The target is the nucleoside triphosphatase NudI from Eubacteriales.

Target sequence: MDEYVKKLRKHIGNAPLLLVAAGAIIHKNRKILLQRRADNGNWAIHGGILELGETVEETVKRELNEEIGINPTELKLYKIFSGEDMHTVYPNGDEVYFINVIFLCEGYEGELKQDNEEVIELKWFDVDNLPRDINAPVDKAILKDIEKVLL

Starting nanobody, numbered sequentially along the chain: QVQLVETGGGLVQAGGSLRLSCAASGRVLSDRLVAWFRQAPGTEREFVALITIDGRTGYADSVKGRFVISRDNDKNMAYLQMNSLKSEDTAIYYCGALVVKKGGRVSLRDEENYWGQGTQVTVSS

Predicted complex (target, then binder):
């Protein structure tokens, strides 16, 4: 639950927020792991909004554990994304610009489970055959050059 | 309490079709995502299809092009049309009316979700 954002919205309503999120691209054998989002049915990377007092690494670790039940052991900073490509307007009218801190996750502990109670679907995709229905534009911008990076 | 009830399951020959229905006893579908899951003995439950609050659909690759999900919020109904059925489609099919949290995440354990008890689909060769 994102209590920080809820408290902010009580004061400012739908006005634009600038938020920090952190995420990870989990990859192995030239495949990346994606999850299916409930709000639009599209594929997305893993991650979420920083809580007060968290480092970006702590956010990624918490979100990976919550979303897919793993503990990352090898995180490497990939890139920080910002600007208009990180702009989102939710169906309820809430407006956010994200600073997205994205890691590559090359090692983890735990067992990936399809039925993990937090996400609708998990699937590995070949980096050269990513799904067309990626959660654009945020996730599309993040994954734009990933095939070349993971070569 | 609101209940979801699946109907339309049964025995069908490979290549045949079935239409599953998911009926809600109250008006709970209009503000929730509807999804179908299935589980065969000895396997993990798997995602089949979803339809969002605003009507967008998503499908597991194993059923894409063969299954069609739809909803009728006025009738408190959701449907799964299953065509070109294969023996590997044999499973218990469950519908869920799922709360979508901010950021698009769904917790399948959320206490505000509604689940059906499931309906058996058996595809014979």
């Amino acid at each position: 639950m994102d209590e920080y954002v809820k408290k902010l919205r009580k004061h400012i309503g739908n006005a634009p927020l600038l938020l920090v999120a952190a995420g990870a691209i989990i990859h192995k054998n030239r495949k990346i792991l994606l999850q299916r989002r409930a709000d639009n049915g599209n594929w997305a990377i893993h991650g979420g909004i920083l809580e007060l007092g968290e480092t970006v690494e702590e956010t990624v670790k918490r979100e990976l554990n919550e979303e897919i039940g793993i503990n990352p052991t090898e995180l490497k900073l990939y890139k920080i994304f910002s600007g208009e490509d990180m702009h989102t307007v939710y169906p309820n009218g809430d407006e956010v610009y994200f600073i997205n801190v994205i890691f590559l996750c090359e090692g983890y502990e735990g067992e990936l489970k399809q039925d993990n109670e937090e996400v609708i679907e998990l699937k590995w995709f070949d980096v050269d055959n990513l799904p067309r229905d990626i959660n654009a534009p945020v996730d599309k911008a993040i994954l734009k050059d990933i095939e070349k990076v993971l070569l | 309490q609101v209940q979801l009830v699946e109907t339309g399951g049964g025995l069908v020959q490979a290549g045949g079709s079935l239409r599953l229905s998911c009926a809600a006893s109250g008006r709970v579908l209009s503000d929730r995502l509807v999804a179908w899951f299935r589980q065969a003995p000895g396997t993990e439950r798997e995602f089949v299809a979803l339809i969002t609050i605003d009507g967008r659909t998503g499908y597991a690759d194993s059923v894409k092009g063969r299954f069609v999900i739809s909803r009728d919020n006025d009738k408190n109904m959701a449907y799964l049309q299953m065509n070109s059925l294969k023996s590997e489609d044999t499973a218990i099919y469950y519908c869920g009316a799922l709360v979508v949290k901010k950021g698009g995440r769904v917790s399948l354990r959320d206490e505000e979700n509604y689940w059906g008890q499931g309906t058996q689909v058996t595809v014979s060769s």

All structures and binding effects here are computed predictions that only experiments could confirm.

The first candidate combines T52L in CDR2 with G103Q and R109M in CDR3, and ranks far lower than the starting nanobody. Originally, Thr52 rests against the target's Asp39 and Asn40, the Gly103 backbone hydrogen-bonds to target Arg37, and Arg109 forms a salt bridge with target Glu117. Methionine cannot keep that charge pair, but the candidate has no reliable pose, so the cause is uncertain.

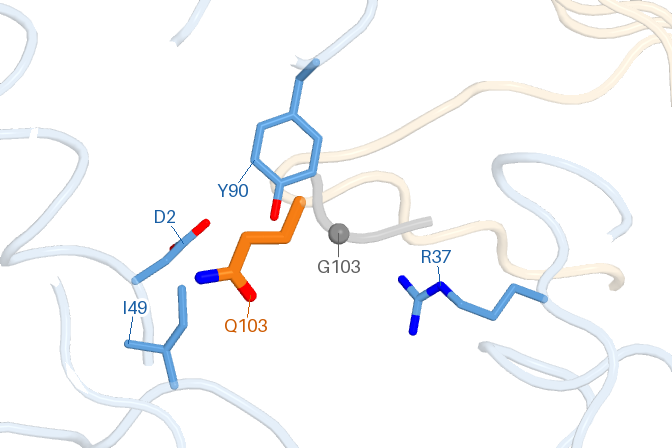
G103Q near Asp2, Arg37, Ile49 and Tyr90, with the old side chain gray, the new one orange and target residues blue. The close-ups each come from a single predicted structure, whose polar contacts are dashed; the text counts only contacts that most of the models share.

With T52R alone, computed binding goes down. Arginine might seem a natural partner for the target's Asp39, yet the complex can no longer be modelled with confidence. The space that holds threonine may be too tight for so long a side chain.

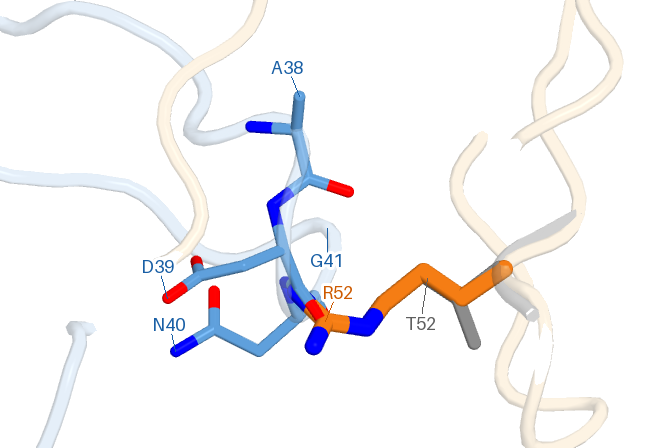
T52R overlaid on the earlier pose, beside target Ala38 through Gly41.

The CDR3 changes S107F and L108M leave the score about level, and the starting design remains the current lead. Phe107 leans on target Glu118, which serine only grazed. Met108 keeps the backbone hydrogen bond to Glu117 and also reaches Asn116. These gains may be offset in the framework, where Arg45 loses its salt bridge to target Asp115.

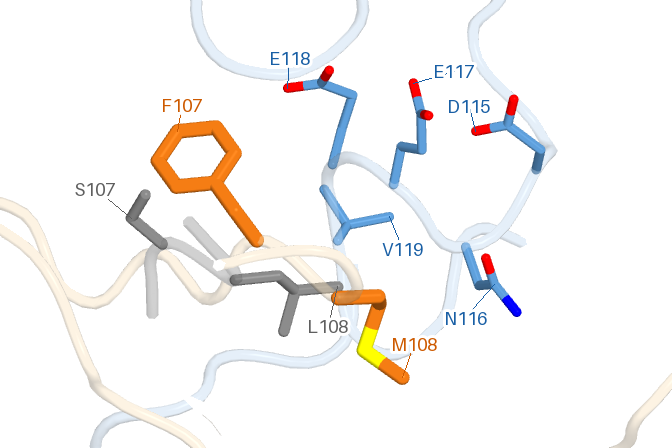
S107F and L108M beside target Asp115 through Val119.

L33E, in CDR1, is far inferior by the score. Leu33 lies against the target's nonpolar Ala38 and Ile120, and the glutamate version finds no dependable pose. Burying a charge there, close to the acidic Asp39, is probably costly.

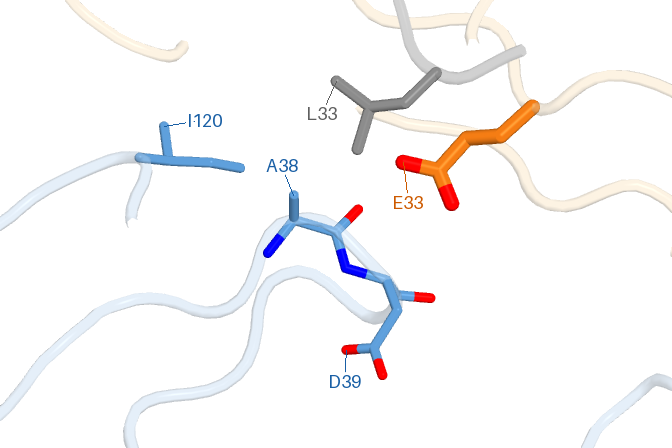
L33E with target Ala38, Asp39 and Ile120.

Y59L, in CDR2, ranks higher and becomes the current lead. Both residues hydrogen-bond to target Arg36 through their backbone, so that bond needs no aromatic ring. Elsewhere, the nanobody's Glu44 gains contact with target Asp115, while its Arg105 loses a salt bridge to Glu66. These shifts do not clearly explain the improvement.

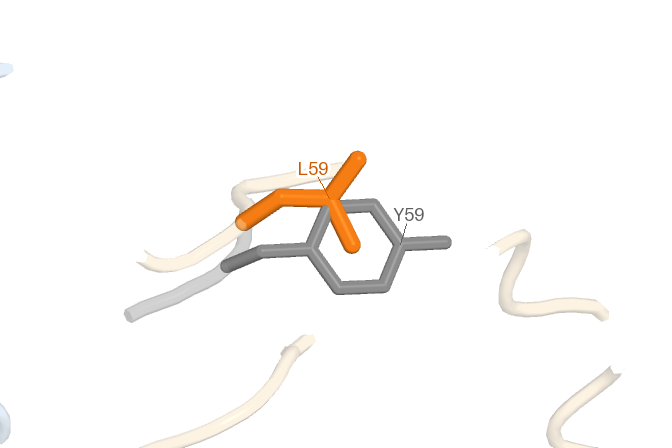
Y59L, with no target residue close enough to be drawn.

When G58R and S107D are added, computed binding goes down sharply and the pose becomes uncertain. Gly58 in CDR2 skims the target's Arg36 and Gly41, while Ser107 skims Glu117 and Glu118. Each change may bring like charges together, though their effects cannot be separated.

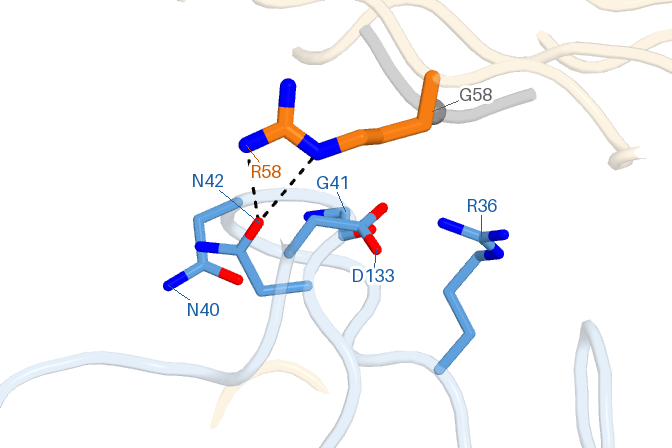
G58R near target Arg36, Asn40, Gly41, Asn42 and Asp133.

A candidate carrying L50Y, G104S and R109T also ranks far lower. In the current lead, CDR2's Leu50 nestles against target Arg36, Gly41 and Ile120, Gly104 forms a backbone-to-backbone hydrogen bond with Ala38, and Arg109 touches Glu117. Added bulk at 50 or 104 could disturb this fit, but no trustworthy pose is available to show it.

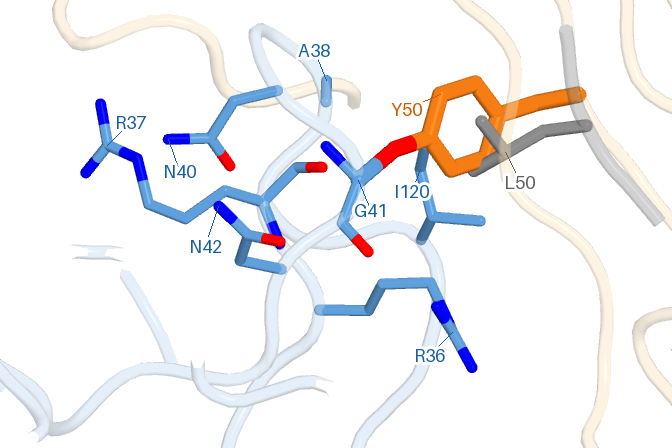
L50Y among target Arg36, Ala38, Gly41, Ile120 and their neighbours.

Pairing S107R with L108I is inferior by the score. Arg107 lies against target Glu118 without forming a salt bridge, and Ile108 retains leucine's backbone bond and contact with Glu117. The contacts offer no clear reason for the decline.

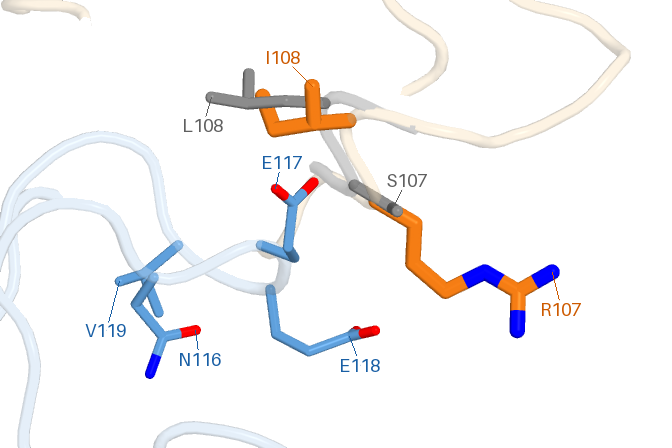
S107R and L108I beside target Asn116 through Val119.

L33F together with T52L sends computed binding far down, with no credible placement on the target. Both changes enlarge residues that already touch it, Leu33 at Ala38 and Ile120, and Thr52 at Asp39 and Asn40. Crowding is a plausible explanation, since phenylalanine preserves the nonpolar character of position 33.

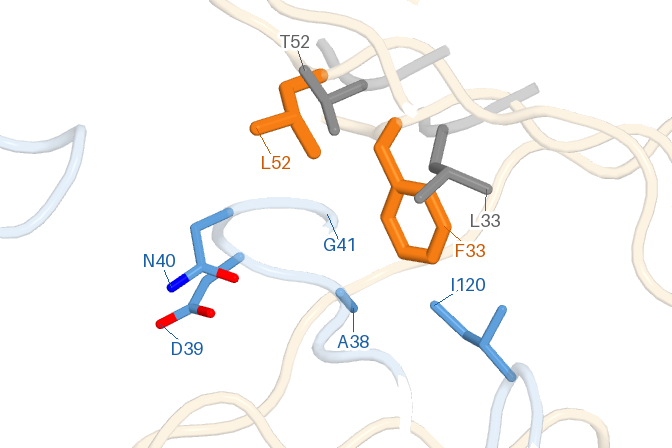
L33F and T52L around target Ala38 through Gly41 and Ile120.

The combination of G104S and L108H ranks lower, and the nanobody adopts a different pose. The backbone bonds from these positions to target Ala38 and Glu117 both disappear. Ser104 merely brushes Gly48, Ile49 and Tyr90, and His108 has no consistent partner, suggesting that CDR3 has lost two anchors.

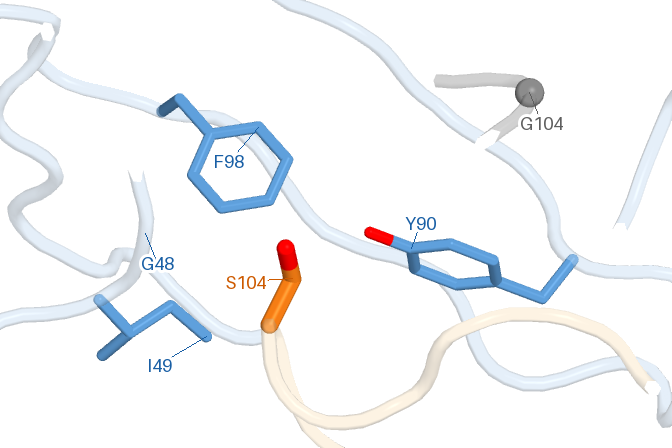
G104S near target Gly48, Ile49, Tyr90 and Phe98, with the earlier nanobody overlaid on the candidate's pose.

With L33R, G58D and S107A, the candidate is far inferior by the score and its pose is unresolved. Gly58 and Ser107 had only glancing contacts, whereas Leu33 lay against the target's Ala38 and Ile120. Arginine may suit that nonpolar patch as poorly as glutamate, although the other changes could contribute.

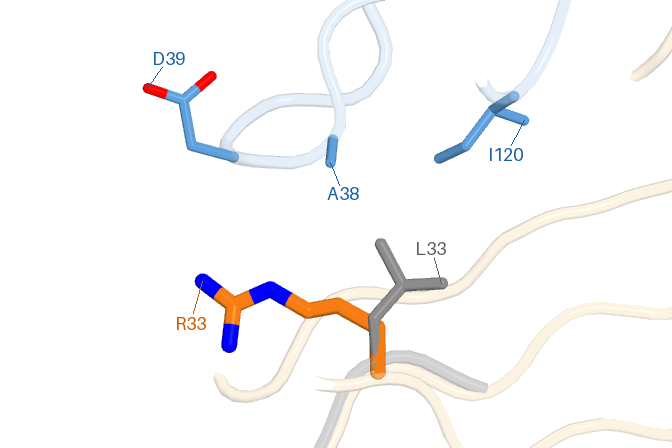
L33R overlaid on the earlier pose, near target Ala38, Asp39 and Ile120.

Next come L33A, T52S and R56A, and computed binding goes up, making this the current lead. Ala33 only grazes target Ala38, Ser52 keeps the contact with Asp39, and Ala56 in CDR2 still meets Asn40. The nanobody's Leu50 shifts from Arg36 and Gly41 onto Ala38. All three side chains are smaller, which may let the target's Ala38 to Asn40 loop settle more comfortably, but no single change can be credited.

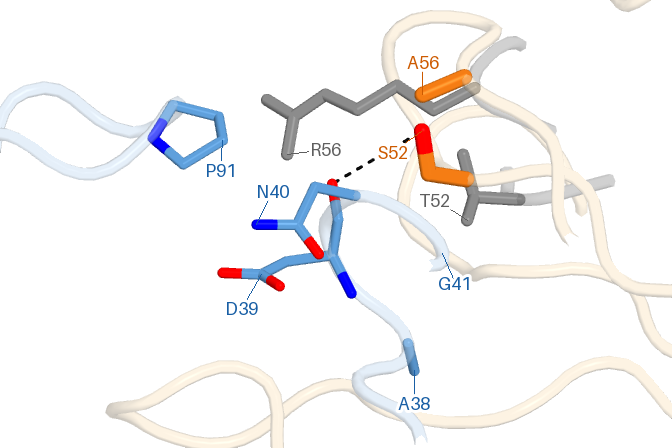
T52S and R56A beside target Ala38 through Gly41 and Pro91.

A candidate with S52N, G58N and the reversion L59Y ranks far lower and cannot be placed reliably. It adds bulk where Ser52 meets target Asp39 and where Gly58 passes Arg36 and Gly41, so CDR2 may be overfilled. It also undoes the earlier favorable change at 59.

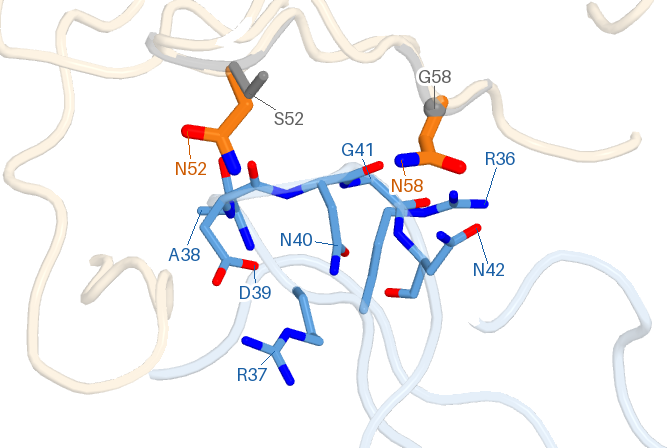
S52N and G58N overlaid on the earlier pose, along target Arg36 through Asn42.

K102T with S107R, both in CDR3, is superior by the score and becomes the current lead. Thr102 touches target Ile49 as well as Tyr90, which lysine already contacted. Arg107 trades serine's hydrogen bond to Glu118 for salt bridges with Glu63, Glu66 and Glu67, while still lying against Glu118. The nanobody's Leu108 moves its backbone bonding from Glu117 to Glu118, and Arg45 and Arg105 gain hydrogen bonds to target Gln114 and Gln35, respectively. Arginine suits the acidic cluster, but it formed no such bridges alongside L108I, so its value appears to depend on the surrounding residues.

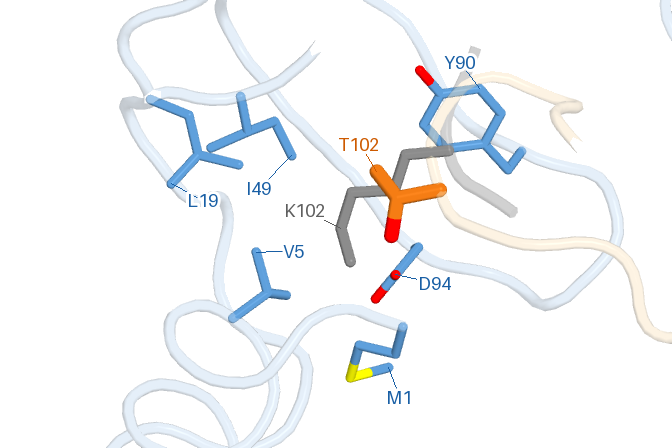
K102T near target Ile49, Tyr90 and Asp94.

Computed binding goes down steeply with S52E and G104P, and no convincing pose emerges. Glutamate puts a negative charge where serine meets the target's Asp39. Proline lacks an amide hydrogen and restricts the backbone where Gly104 bonds to Ala38. Either could be disruptive.

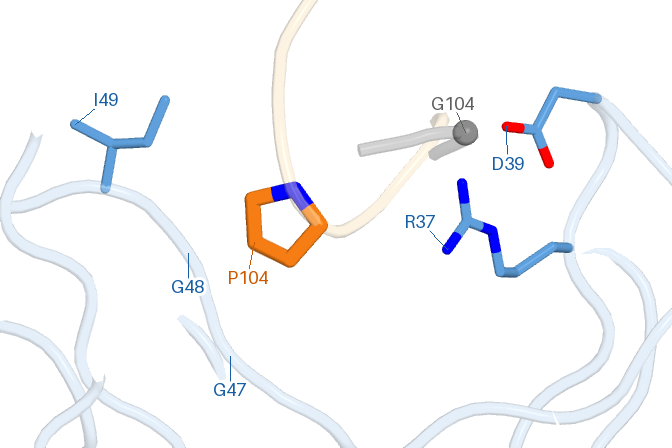
G104P overlaid on the earlier pose, near target Arg37, Asp39 and Gly47 through Ile49.

Three aromatic changes, L50Y, L59W and L108Y, rank far lower together. In the current lead, Leu50 touches target Ala38, Leu59 bonds through its backbone to Arg36, and Leu108 lies along Glu118 and Val119. The rings may not fit these spaces, though the pose is too uncertain to tell.

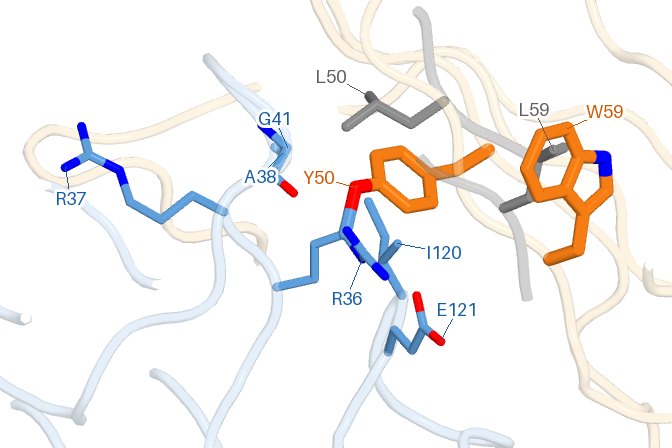
L50Y and L59W near target Arg36, Ala38, Gly41, Ile120 and Glu121.

G104L on its own is far inferior by the score. The backbone bond to target Ala38 vanishes, the pose shifts, and Leu104 meets the target's Met1 instead. Framework residues Glu44 and Arg45 also lose their hydrogen bonds to Gln114. Glycine probably allows a close approach or backbone shape that larger residues cannot match.

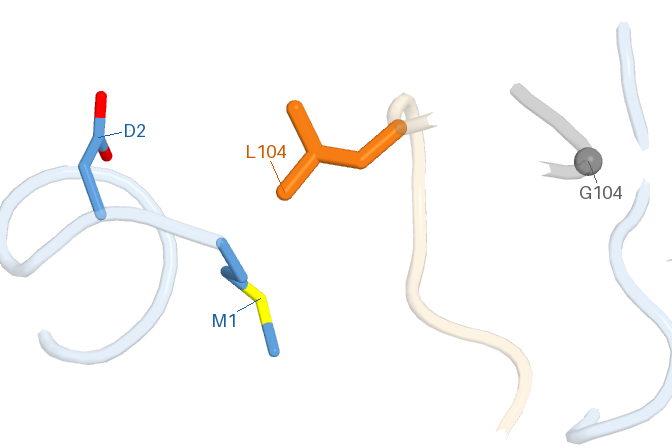
G104L near target Met1 and Asp2, with the earlier nanobody overlaid on the candidate's pose.

With G58Q and G104N, computed binding goes down. Gln58 improves on glycine's faint contacts by touching target Gly41 and Asp133 and hydrogen-bonding to Asn42. However, Asn104 loses the Ala38 bond and finds no lasting partner, Ser52 leaves Asp39, and the framework bonds to Gln114 break. The new CDR2 contacts apparently do not make up for these losses.

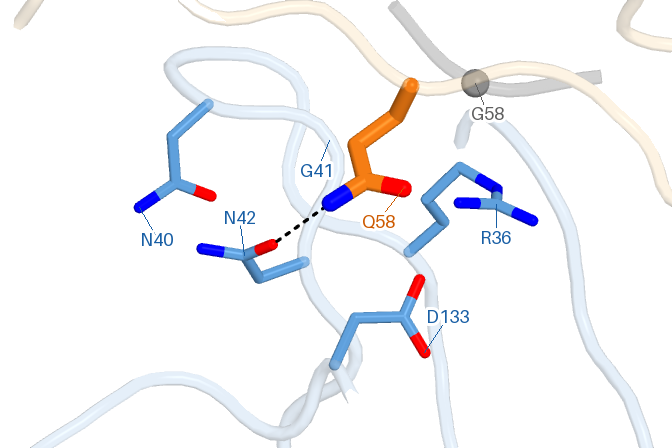
G58Q near target Arg36, Asn40, Gly41, Asn42 and Asp133.

The best design overall carries L33A, T52S, R56A, Y59L, K102T and S107R. It ranks far higher than the start and has a confidently predicted interface.

Final sequence: QVQLVETGGGLVQAGGSLRLSCAASGRVLSDRAVAWFRQAPGTEREFVALISIDGATGLADSVKGRFVISRDNDKNMAYLQMNSLKSEDTAIYYCGALVVKTGGRVRLRDEENYWGQGTQVTVSS

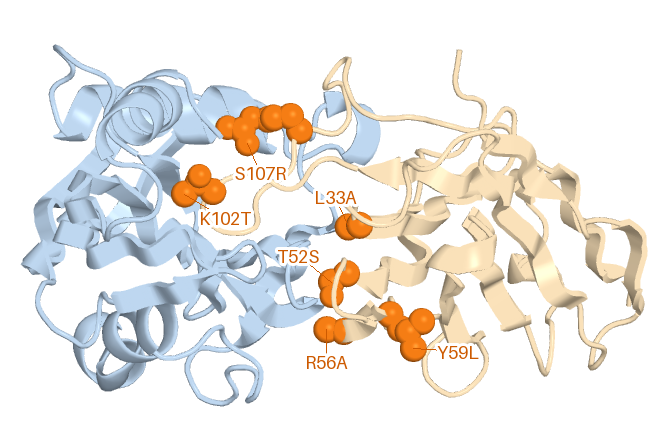
The final complex, with the target pale blue, the nanobody pale orange and the changed side chains as orange spheres.

The predictions favor a binder that fits closely around the target's Arg36 to Asn40 stretch. Backbone bonds from nanobody positions 59, 103 and 104 hold this region, and every candidate replacing Gly104 ranks lower. Small residues at 33, 52 and 56 are favored as a group, alongside Gly58 and leucines at 50 and 59.

The target's acidic surface favors arginines, with Arg105 and Arg107 facing Glu63, Glu66 and Glu67, and Arg109 facing Glu118. Leu108 adds backbone bonds to Glu118, and Thr102 covers Ile49 and Tyr90. In the framework, Phe37 and Phe47 supply nonpolar contact with target Ile120, Glu44 and Arg45 bond to Gln114, and Asp61 pairs with Lys123. The predictions argue against charge at 33, long side chains at 52 and any side chain at 104, and, less firmly, against added bulk at 50 and 58.